# Binding the loops of a metallophosphoesterase

This site on a metallophosphoesterase poses a problem of mixed chemistry. It is made largely of loops and short stretches of strand, where aromatic and aliphatic side chains lie among amides, exposed backbone groups and a glutamate. A binder has to cover the greasy parts without stranding polar groups that would otherwise bond to water. Here the candidate is a 74-residue minibinder.

Target sequence: MKYYTSDLHLSHTNIIKYENRPFTSVEEMNNTIIDNINYRLTPDDELYILGDFTLEKNPHRVSELIKRIKCKKHLIIGNHDYFTRSKDLCSLFDSVSNYLEIEDEGRTVILFHYPIQNWNLKRYGSIHLYGHVHSKEELQLKEENAFNVGVDVNNFMPVTLEELLLKRGGINGYLTTK

Starting binder: MKGKLKSKEGESDKYPGRTFMVIYDEKDKRYIVLEFDPKKIAKLFTIPEDEKLDEEELKEYFSEETVEKLKKLL

The predicted pose of the binder on its target:
């Protein structure tokens, strides 16, 4: 099963204030985000992280954060992922790239850290997943096939493509909290 | 598919705060070009590796400075 997330900002204490995250410490934030991933995903599931994974500067601590996530991990590089300059740290991911196009449930999915206005194959129904803009409503793409997978707009949970598509439909299938 | 970064981000005097990224898609033999506005919202255009650049088409998506840099890079 493929899951998507973005903008974890692990070890970034100031993000709690900047984004009004509901945590009392950076340790609580890190643990909650990582435990949410390990609760939902099995080791054979795949997590696509659409950038801004951690602001931790110590390579050993970065390594420990990566290893705590027990599933297969694919990183799309964001603007704060400076640790990706280390080949050793990158090797702890199953893949690292700047831009990725994949297939999920028979659909083409365009993965990039930033919102793309005219993403590839948009006219043919491809899905675009992005991060970066957090909860800033004015910066969200409005198209029905574009989704922000950042933790700030997804209750700090990784999400599936099916869940995103059902949120688009809202009324038609699942109970959602409004 | 994995992209390789072919170019650095740049800014222009005409469009301050704009940057671009070029990613080579080895699987499909194409360049994926993204230009960012100051809010980091991107515009995307793909160019097959073996196709001659169409300046008029590129100018519909990108600034003139980005088009000139692409001509030199590609």
């Amino acid at each position: 099963m493929k899951y998507y997330t973005s903008d974890l900002h692990l070890s970034h204490t100031n993000i709690i204030k900047y984004e009004n995250r509901p945590f009392t410490s950076v340790e609580e934030m890190n643990n909650t985000i990582i435990d949410n991933i390990n609760y939902r995903l099995t080791p054979d599931d795949e997590l696509y992280i659409l950038g801004d994974f951690t602001l931790e500067k110590n390579p050993h601590r970065v390594s420990e954060l990566i290893k705590r996530i027990k599933c297969k991990k694919h990183l799309i590089i964001g603007n704060h992922d400076y640790f990706t300059r280390s080949k050793d740290l990158c090797s702890l991911f199953d893949s690292v790239s700047n831009y990725l196009e994949i297939e999920d449930e028979g659909r083409t999915v365009i993965l990039f850290h930033y919102p793309i206005q005219n993403w590839n194959l948009k006219r043919y129904g491809s899905i675009h997943l992005y991060g970066h803009v957090h909860s800033k409503e004015e910066l969200q793409l409005k198209e029905e096939n574009a989704f922000n997978v950042g933790v700030d707009v997804n209750n700090f949970m990784p999400v599936t493509l099916e869940e995103l598509l059902l949120k688009r439909g809202g009324i038609n299938g699942y109970l959602t909290t409004k | 598919m994995k992209g390789k970064l072919k170019s650095k981000e740049g800014e222009s005097d005409k469009y301050p705060g704009r940057t671009f990224m070029v990613i080579y898609d080895e699987k499909d033999k194409r360049y994926i070009v993204l230009e960012f506005d100051p809010k980091k919202i991107a515009k995307l255009f793909t160019i097959p590796e073996d196709e001659k650049l169409d300046e008029e088409e590129l100018k519909e998506y990108f600034s003139e400075e980005t088009v000139e840099k692409l001509k030199k890079l590609l």

The structures are modeled rather than measured, so read every effect on binding as a prediction. Each design is made from, and compared with, the best one so far, called the reference. All edits are to the binder.

## The binder's loops

Q: Consider K2→P. The binder's K2, in the N-terminal loop, only grazes the target's L100. Does the edit raise, lower or preserve binding?

A: It lowers predicted binding, and the starting design remains the reference. P2 makes no lasting contact with the target. So faint a lost contact explains little, though proline may restrict the shapes this loop can take.

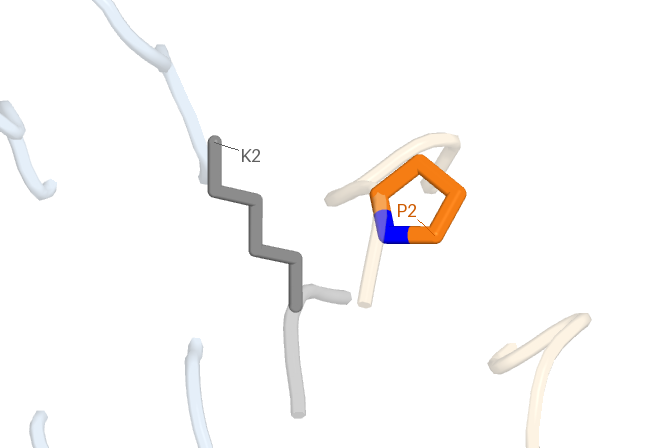
The binder's K2→P edit, with no target residue near enough to draw; in the close-ups, old side chains are gray, new ones orange and target residues blue. Dashes in these pictures mark polar contacts in a single prediction; the description keeps to bonds found in a majority of the models.

Q: The binder's K39, in the loop before strand 4, rests against the target's L139. Does K39→E make this a better binder?

A: No, it is predicted to be a worse one, and the edit is dropped. E39 only brushes L139. Lysine has a longer hydrocarbon stem than glutamate, which may cover the leucine better in this version of the loop.

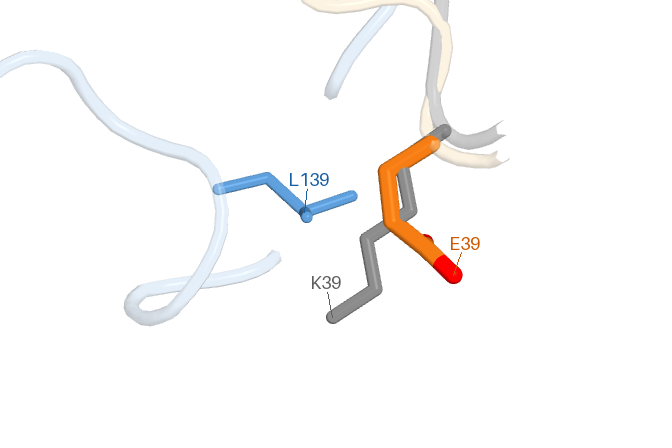
K39→E beside the target's L139.

Q: Predict the consequence of K39→P for target engagement, again replacing the lysine that lies on the target's L139.

A: Probably much weaker engagement, so K39 stays. The design cannot be placed on the target with confidence. Proline constrains the backbone and removes its NH, which could distort the turn into strand 4.

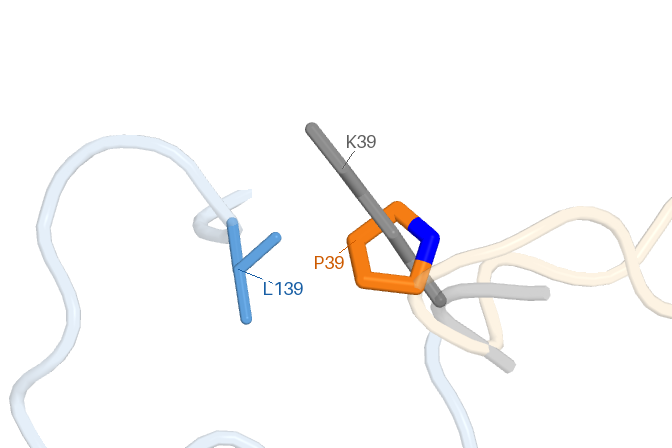
K39→P with the target's L139.

## The binder's third and fourth strands

Q: In strand 3, the binder's L34 lies on the target's F112 and I116. In strand 4, K40 meets the target's Y114 and H132, while A42 touches I116 and pairs its backbone with those of P115 and Q117. The binder's L44 covers the target's Y99 and I116, and its backbone hydrogen-bonds to N118. Is the L34→A/K40→R/A42→K/L44→H variant a poorer binder than the reference?

A: Yes, a far poorer one by prediction, and none of the edits is kept. No reliable bound arrangement emerges. Shrinking one leucine, making another polar and putting a long charged chain in place of alanine could each disrupt the hydrophobic contact, but their effects cannot be separated.

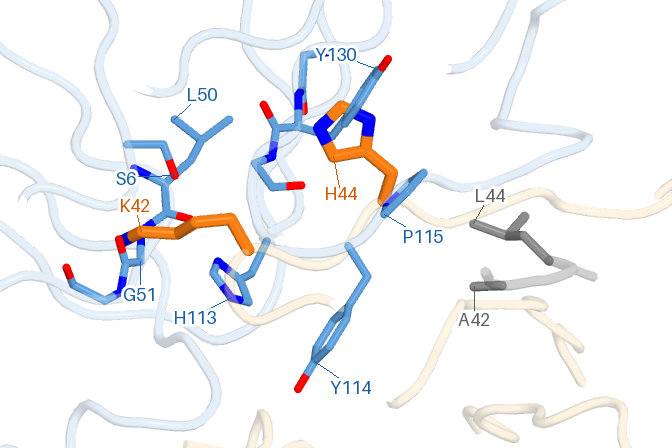
L44→H and A42→K laid onto the earlier design's pose, with target residues including H113, Y114 and P115.

Q: The binder's I32, in strand 3, sits against the ring of the target's Y99. Can I32→T be regarded as beneficial for engagement?

A: No, it is predicted to be severely detrimental, and I32 is retained. The model no longer settles on a convincing complex. Threonine keeps the β-branching that suits a strand, but it is smaller and carries a hydroxyl, so the likely loss is nonpolar cover for the tyrosine.

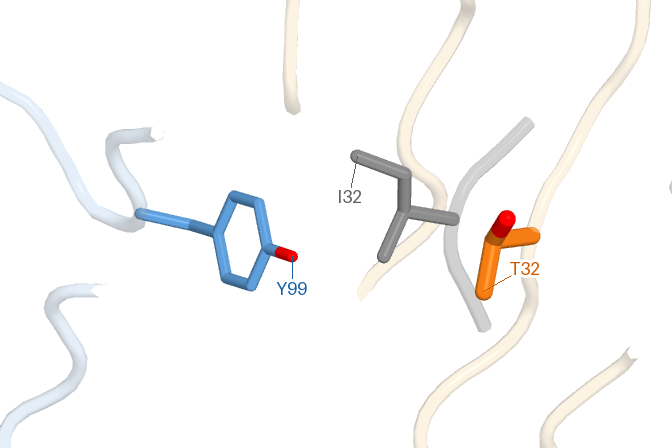
I32→T next to the target's Y99.

Q: The binder's L44 lies across the target's Y99 and I116, with a backbone hydrogen bond to N118. What happens to binding in the L44→M variant?

A: It likely goes up, and this design becomes the reference. M44 keeps those contacts and also reaches the target's W119 and N120. Methionine's longer, flexible chain probably follows this surface farther than branched leucine can. Elsewhere, the binder's M1 gains a backbone hydrogen bond with the backbone of the target's E101.

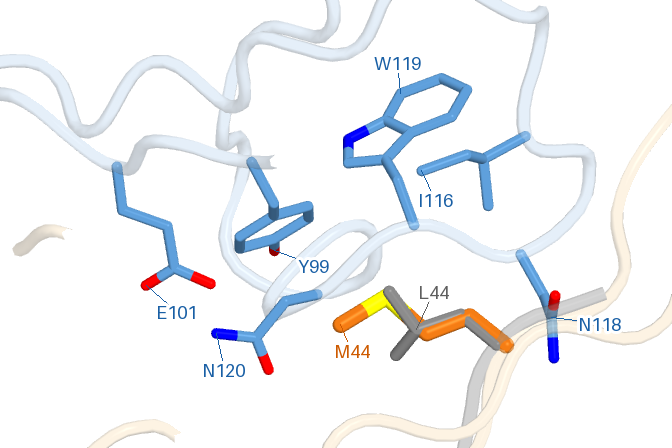
L44→M among the target's Y99, I116, N118, W119 and N120.

Q: Consider A42→E. The binder's A42 touches the target's I116 and bonds, backbone to backbone, with P115 and Q117. Does the edit raise, lower or preserve binding?

A: It sharply lowers computed binding, so A42 stays. The design has no dependable position on the target. Backbone pairing draws the chains close together, probably leaving little room for a larger side chain and little water for a charge. The earlier design containing A42→K fits this reading, though it had other edits too.

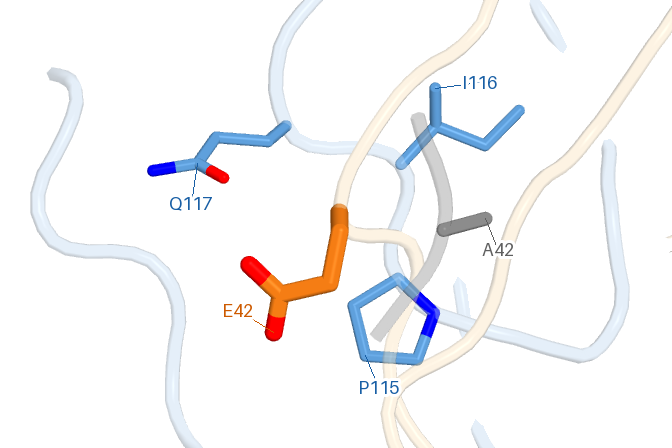
A42→E laid onto the earlier design's pose, by the target's P115, I116 and Q117.

## Around the target's E101 and N120

Q: The binder's R30, in strand 3, forms a salt bridge with the target's E101. Does R30→Y make this a better binder?

A: No, the prediction is a worse one, and R30 is kept. Y30 hydrogen-bonds to the target's N120, but the salt bridge is gone. The binder's D25 now lies near E101, and M1 loses its backbone bond there. A neutral hydrogen bond probably cannot make up for leaving the glutamate beside another acid without its positive partner.

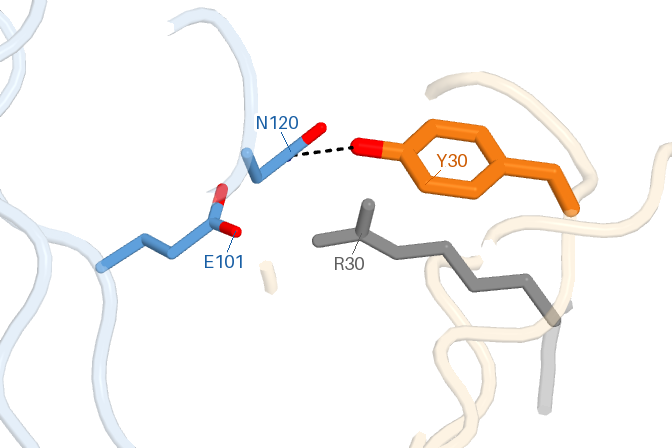
R30→Y with the target's E101 and N120.

Q: The binder's N-terminal M1 rests on the target's Y99 and E101 and pairs with the E101 backbone. Predict the consequence of M1→H for target engagement.

A: Probably little or no change in engagement, and the reference stands. H1 has no persistent contact with the target. Meanwhile, the binder's I23 meets the target's N98, and its D28 comes near the like-charged E101. Either these changes offset one another or the terminal contacts contribute little.

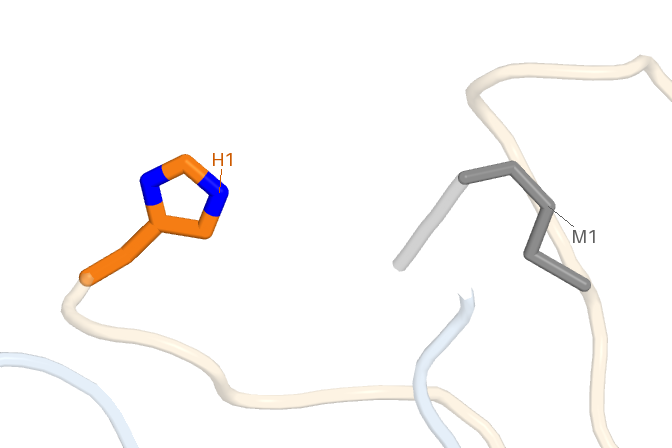
M1→H, with the old binder laid onto the new pose and no target residue close enough to draw.

Q: Is the I32→R variant, which replaces the binder's isoleucine on the target's Y99, a poorer binder than the reference?

A: Yes, it is predicted to be poorer, and the edit is discarded. R32 still lies on Y99 and adds a salt bridge to the target's E101. However, the binder shifts: its I41 reaches the target's L139, while M1 loses its hold on Y99 and E101. Arginine's stem may supply some of the cover that threonine lacks, yet fit less well than compact isoleucine.

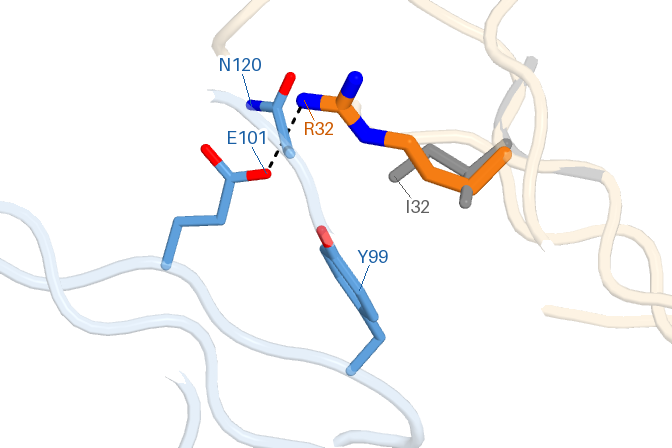
I32→R near the target's Y99, E101 and N120.

Q: The binder's T46, in strand 4, makes no regular contact with the target. Can T46→V be regarded as beneficial for engagement?

A: Yes, it is predicted to be beneficial, and the new reference carries V46 along with M44. V46 just skims the target's N120, and the binder's M1 no longer packs against E101, so the contacts do not explain the gain. Replacing a hydroxyl with a methyl group may steady the strand.

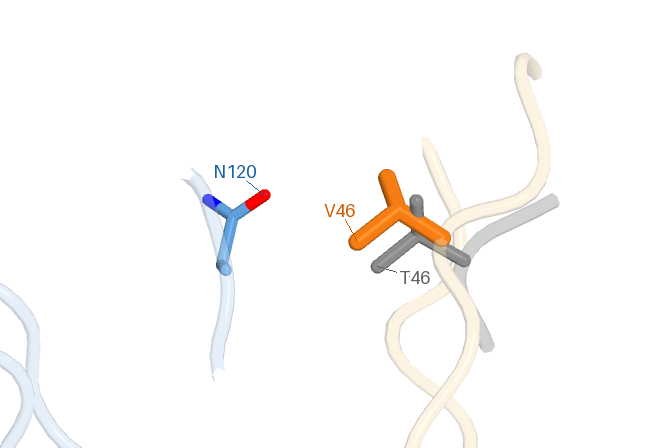
T46→V beside the target's N120.

## The two ends of the contact surface

Q: In the current reference, the binder's S7 (strand 1), F20 (strand 2) and K40 (strand 4) have no stable contact with the target, and K39 only grazes the target's L139. What happens to binding in the S7→I/F20→W/K39→E/K40→G variant?

A: It likely goes up, and all four edits enter the reference. I7 rests on the target's N98, while W20 makes no steady contact. E39 lies against the target's L139 and hydrogen-bonds to H132 through its own backbone, and G40 lightly touches Y114, P115 and H132.

K39→E on its own lowered predicted binding earlier, so context seems to matter. A neighboring glycine may let the loop adopt a shape that suits E39, but no single edit can be credited.

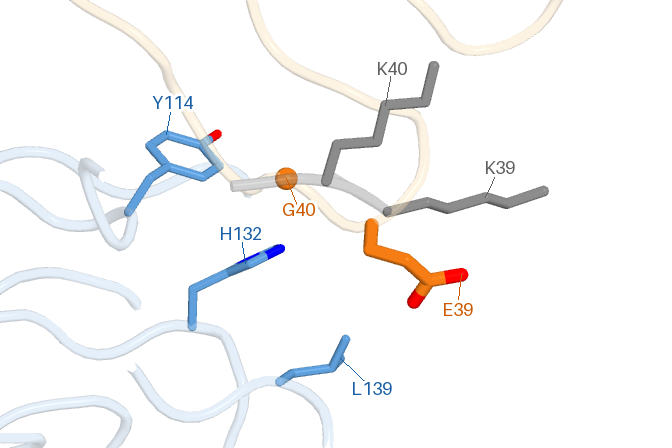
K39→E and K40→G with the target's Y114, H132 and L139.

Q: Consider K4→L/I7→L/I32→L/I41→Y. The binder's K4, in the N-terminal loop, has no settled contact. Its I7 lies on the target's N98, I32 on Y99, and I41, in strand 4, on P115 and Q117. Does the set raise, lower or preserve binding?

A: It greatly lowers predicted binding, and the set is dropped. L4 meets the target's Y99 and L100, L32 stays on Y99, and L7 loses N98. Y41 keeps the target's P115 and Q117, reaches L139 and L141, and hydrogen-bonds to the backbone of E138 and L139.

Among other rearrangements, the binder's M21 leaves the target's F112, and E39 loses H132 and L139. The new contacts may come at the expense of a better overall fit, though the responsible edit is unknown.

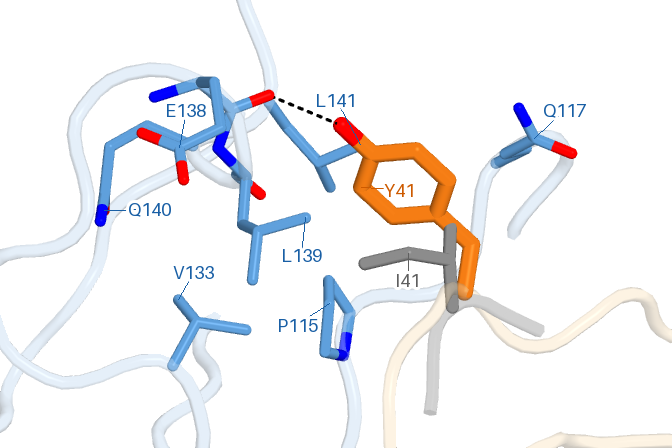
I41→Y with the target's P115, Q117, E138, L139 and L141.

Q: The binder's I23, in strand 2, lies on the target's N98, R30 pairs with E101, and I41 covers P115 and Q117. Its M44 spans the target's Y99, I116, N118, W119 and N120. Does I23→V/R30→K/I41→G/M44→L make this a better binder?

A: No, it is predicted to be a far worse one, so the reference is unchanged. K30 preserves the salt bridge, but V23 only brushes the target's Y99 and G41 scarcely reaches P115. L44 keeps its backbone bond to the target's N118 but no longer packs on N118 or W119.

The binder's M21 also moves from the target's F112 to N98, and E39 loses H132 and L139. Thinner packing in several places is a plausible cause, consistent with methionine's earlier advantage at position 44, but the edits are not isolated.

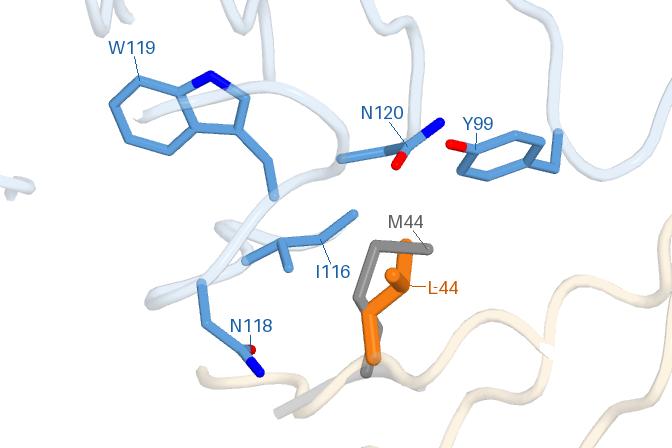
M44→L among the target's Y99, I116, N118, W119 and N120.

Q: The binder's I41 sits against the target's P115 and Q117. Predict the consequence of I41→K for target engagement.

A: Probably weaker engagement, so I41 stays. K41 keeps the target's Q117, reaches L139 and hydrogen-bonds to the backbone of E138. It gives up P115, and the binder's E39 loses its bond to H132. That bond also disappears in the designs with tyrosine or glycine here, suggesting that isoleucine both covers the proline and helps position the preceding loop.

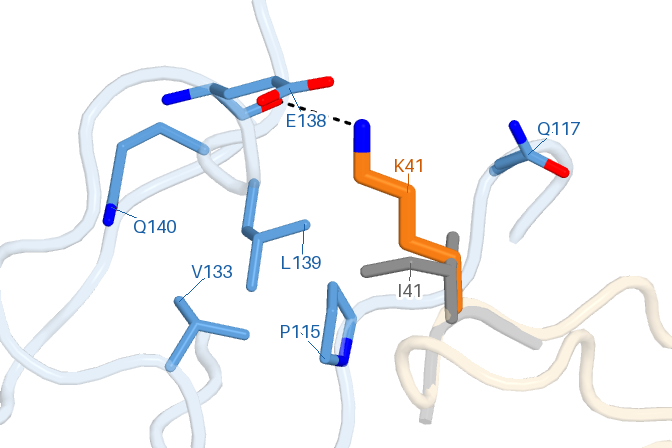
I41→K near the target's P115, Q117, E138 and L139.

## What this target wants from a binder

The best design carries S7→I/F20→W/K39→E/K40→G/L44→M/T46→V. It is predicted to bind far better than the starting design, with a confidently modeled interface.

Final binder: MKGKLKIKEGESDKYPGRTWMVIYDEKDKRYIVLEFDPEGIAKMFVIPEDEKLDEEELKEYFSEETVEKLKKLL

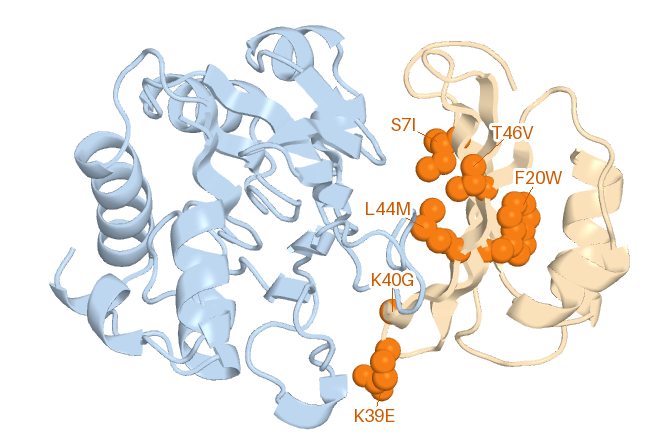
The final complex, with the target in pale blue, the binder in pale orange and the side chains that differ from the start as orange spheres.

The predictions favor a binder strand that pairs with the target's backbone at P115 and Q117, with small alanine at binder position 42. Beside it they favor isoleucine at 41, over the target's proline, and flexible methionine at 44, reaching from the target's Y99 and I116 to W119. Valine is preferred to threonine at 46.

On the neighboring strands, they favor isoleucine at 32 against the target's Y99 and a positive charge at 30 facing E101. The binder's M21, L34 and F36 provide nonpolar cover for the target's F112, Y114 and I116, though none is tested alone. E39 and G40 are supported only as part of a set with I7 and W20.

The predictions argue against proline at binder positions 2 and 39, a bulky charge at 42, polar or charged replacements at 32 and 41, and giving up the salt bridge at 30. In these models, an added hydrogen bond or salt bridge is no assurance of better binding when it displaces contacts that already fit.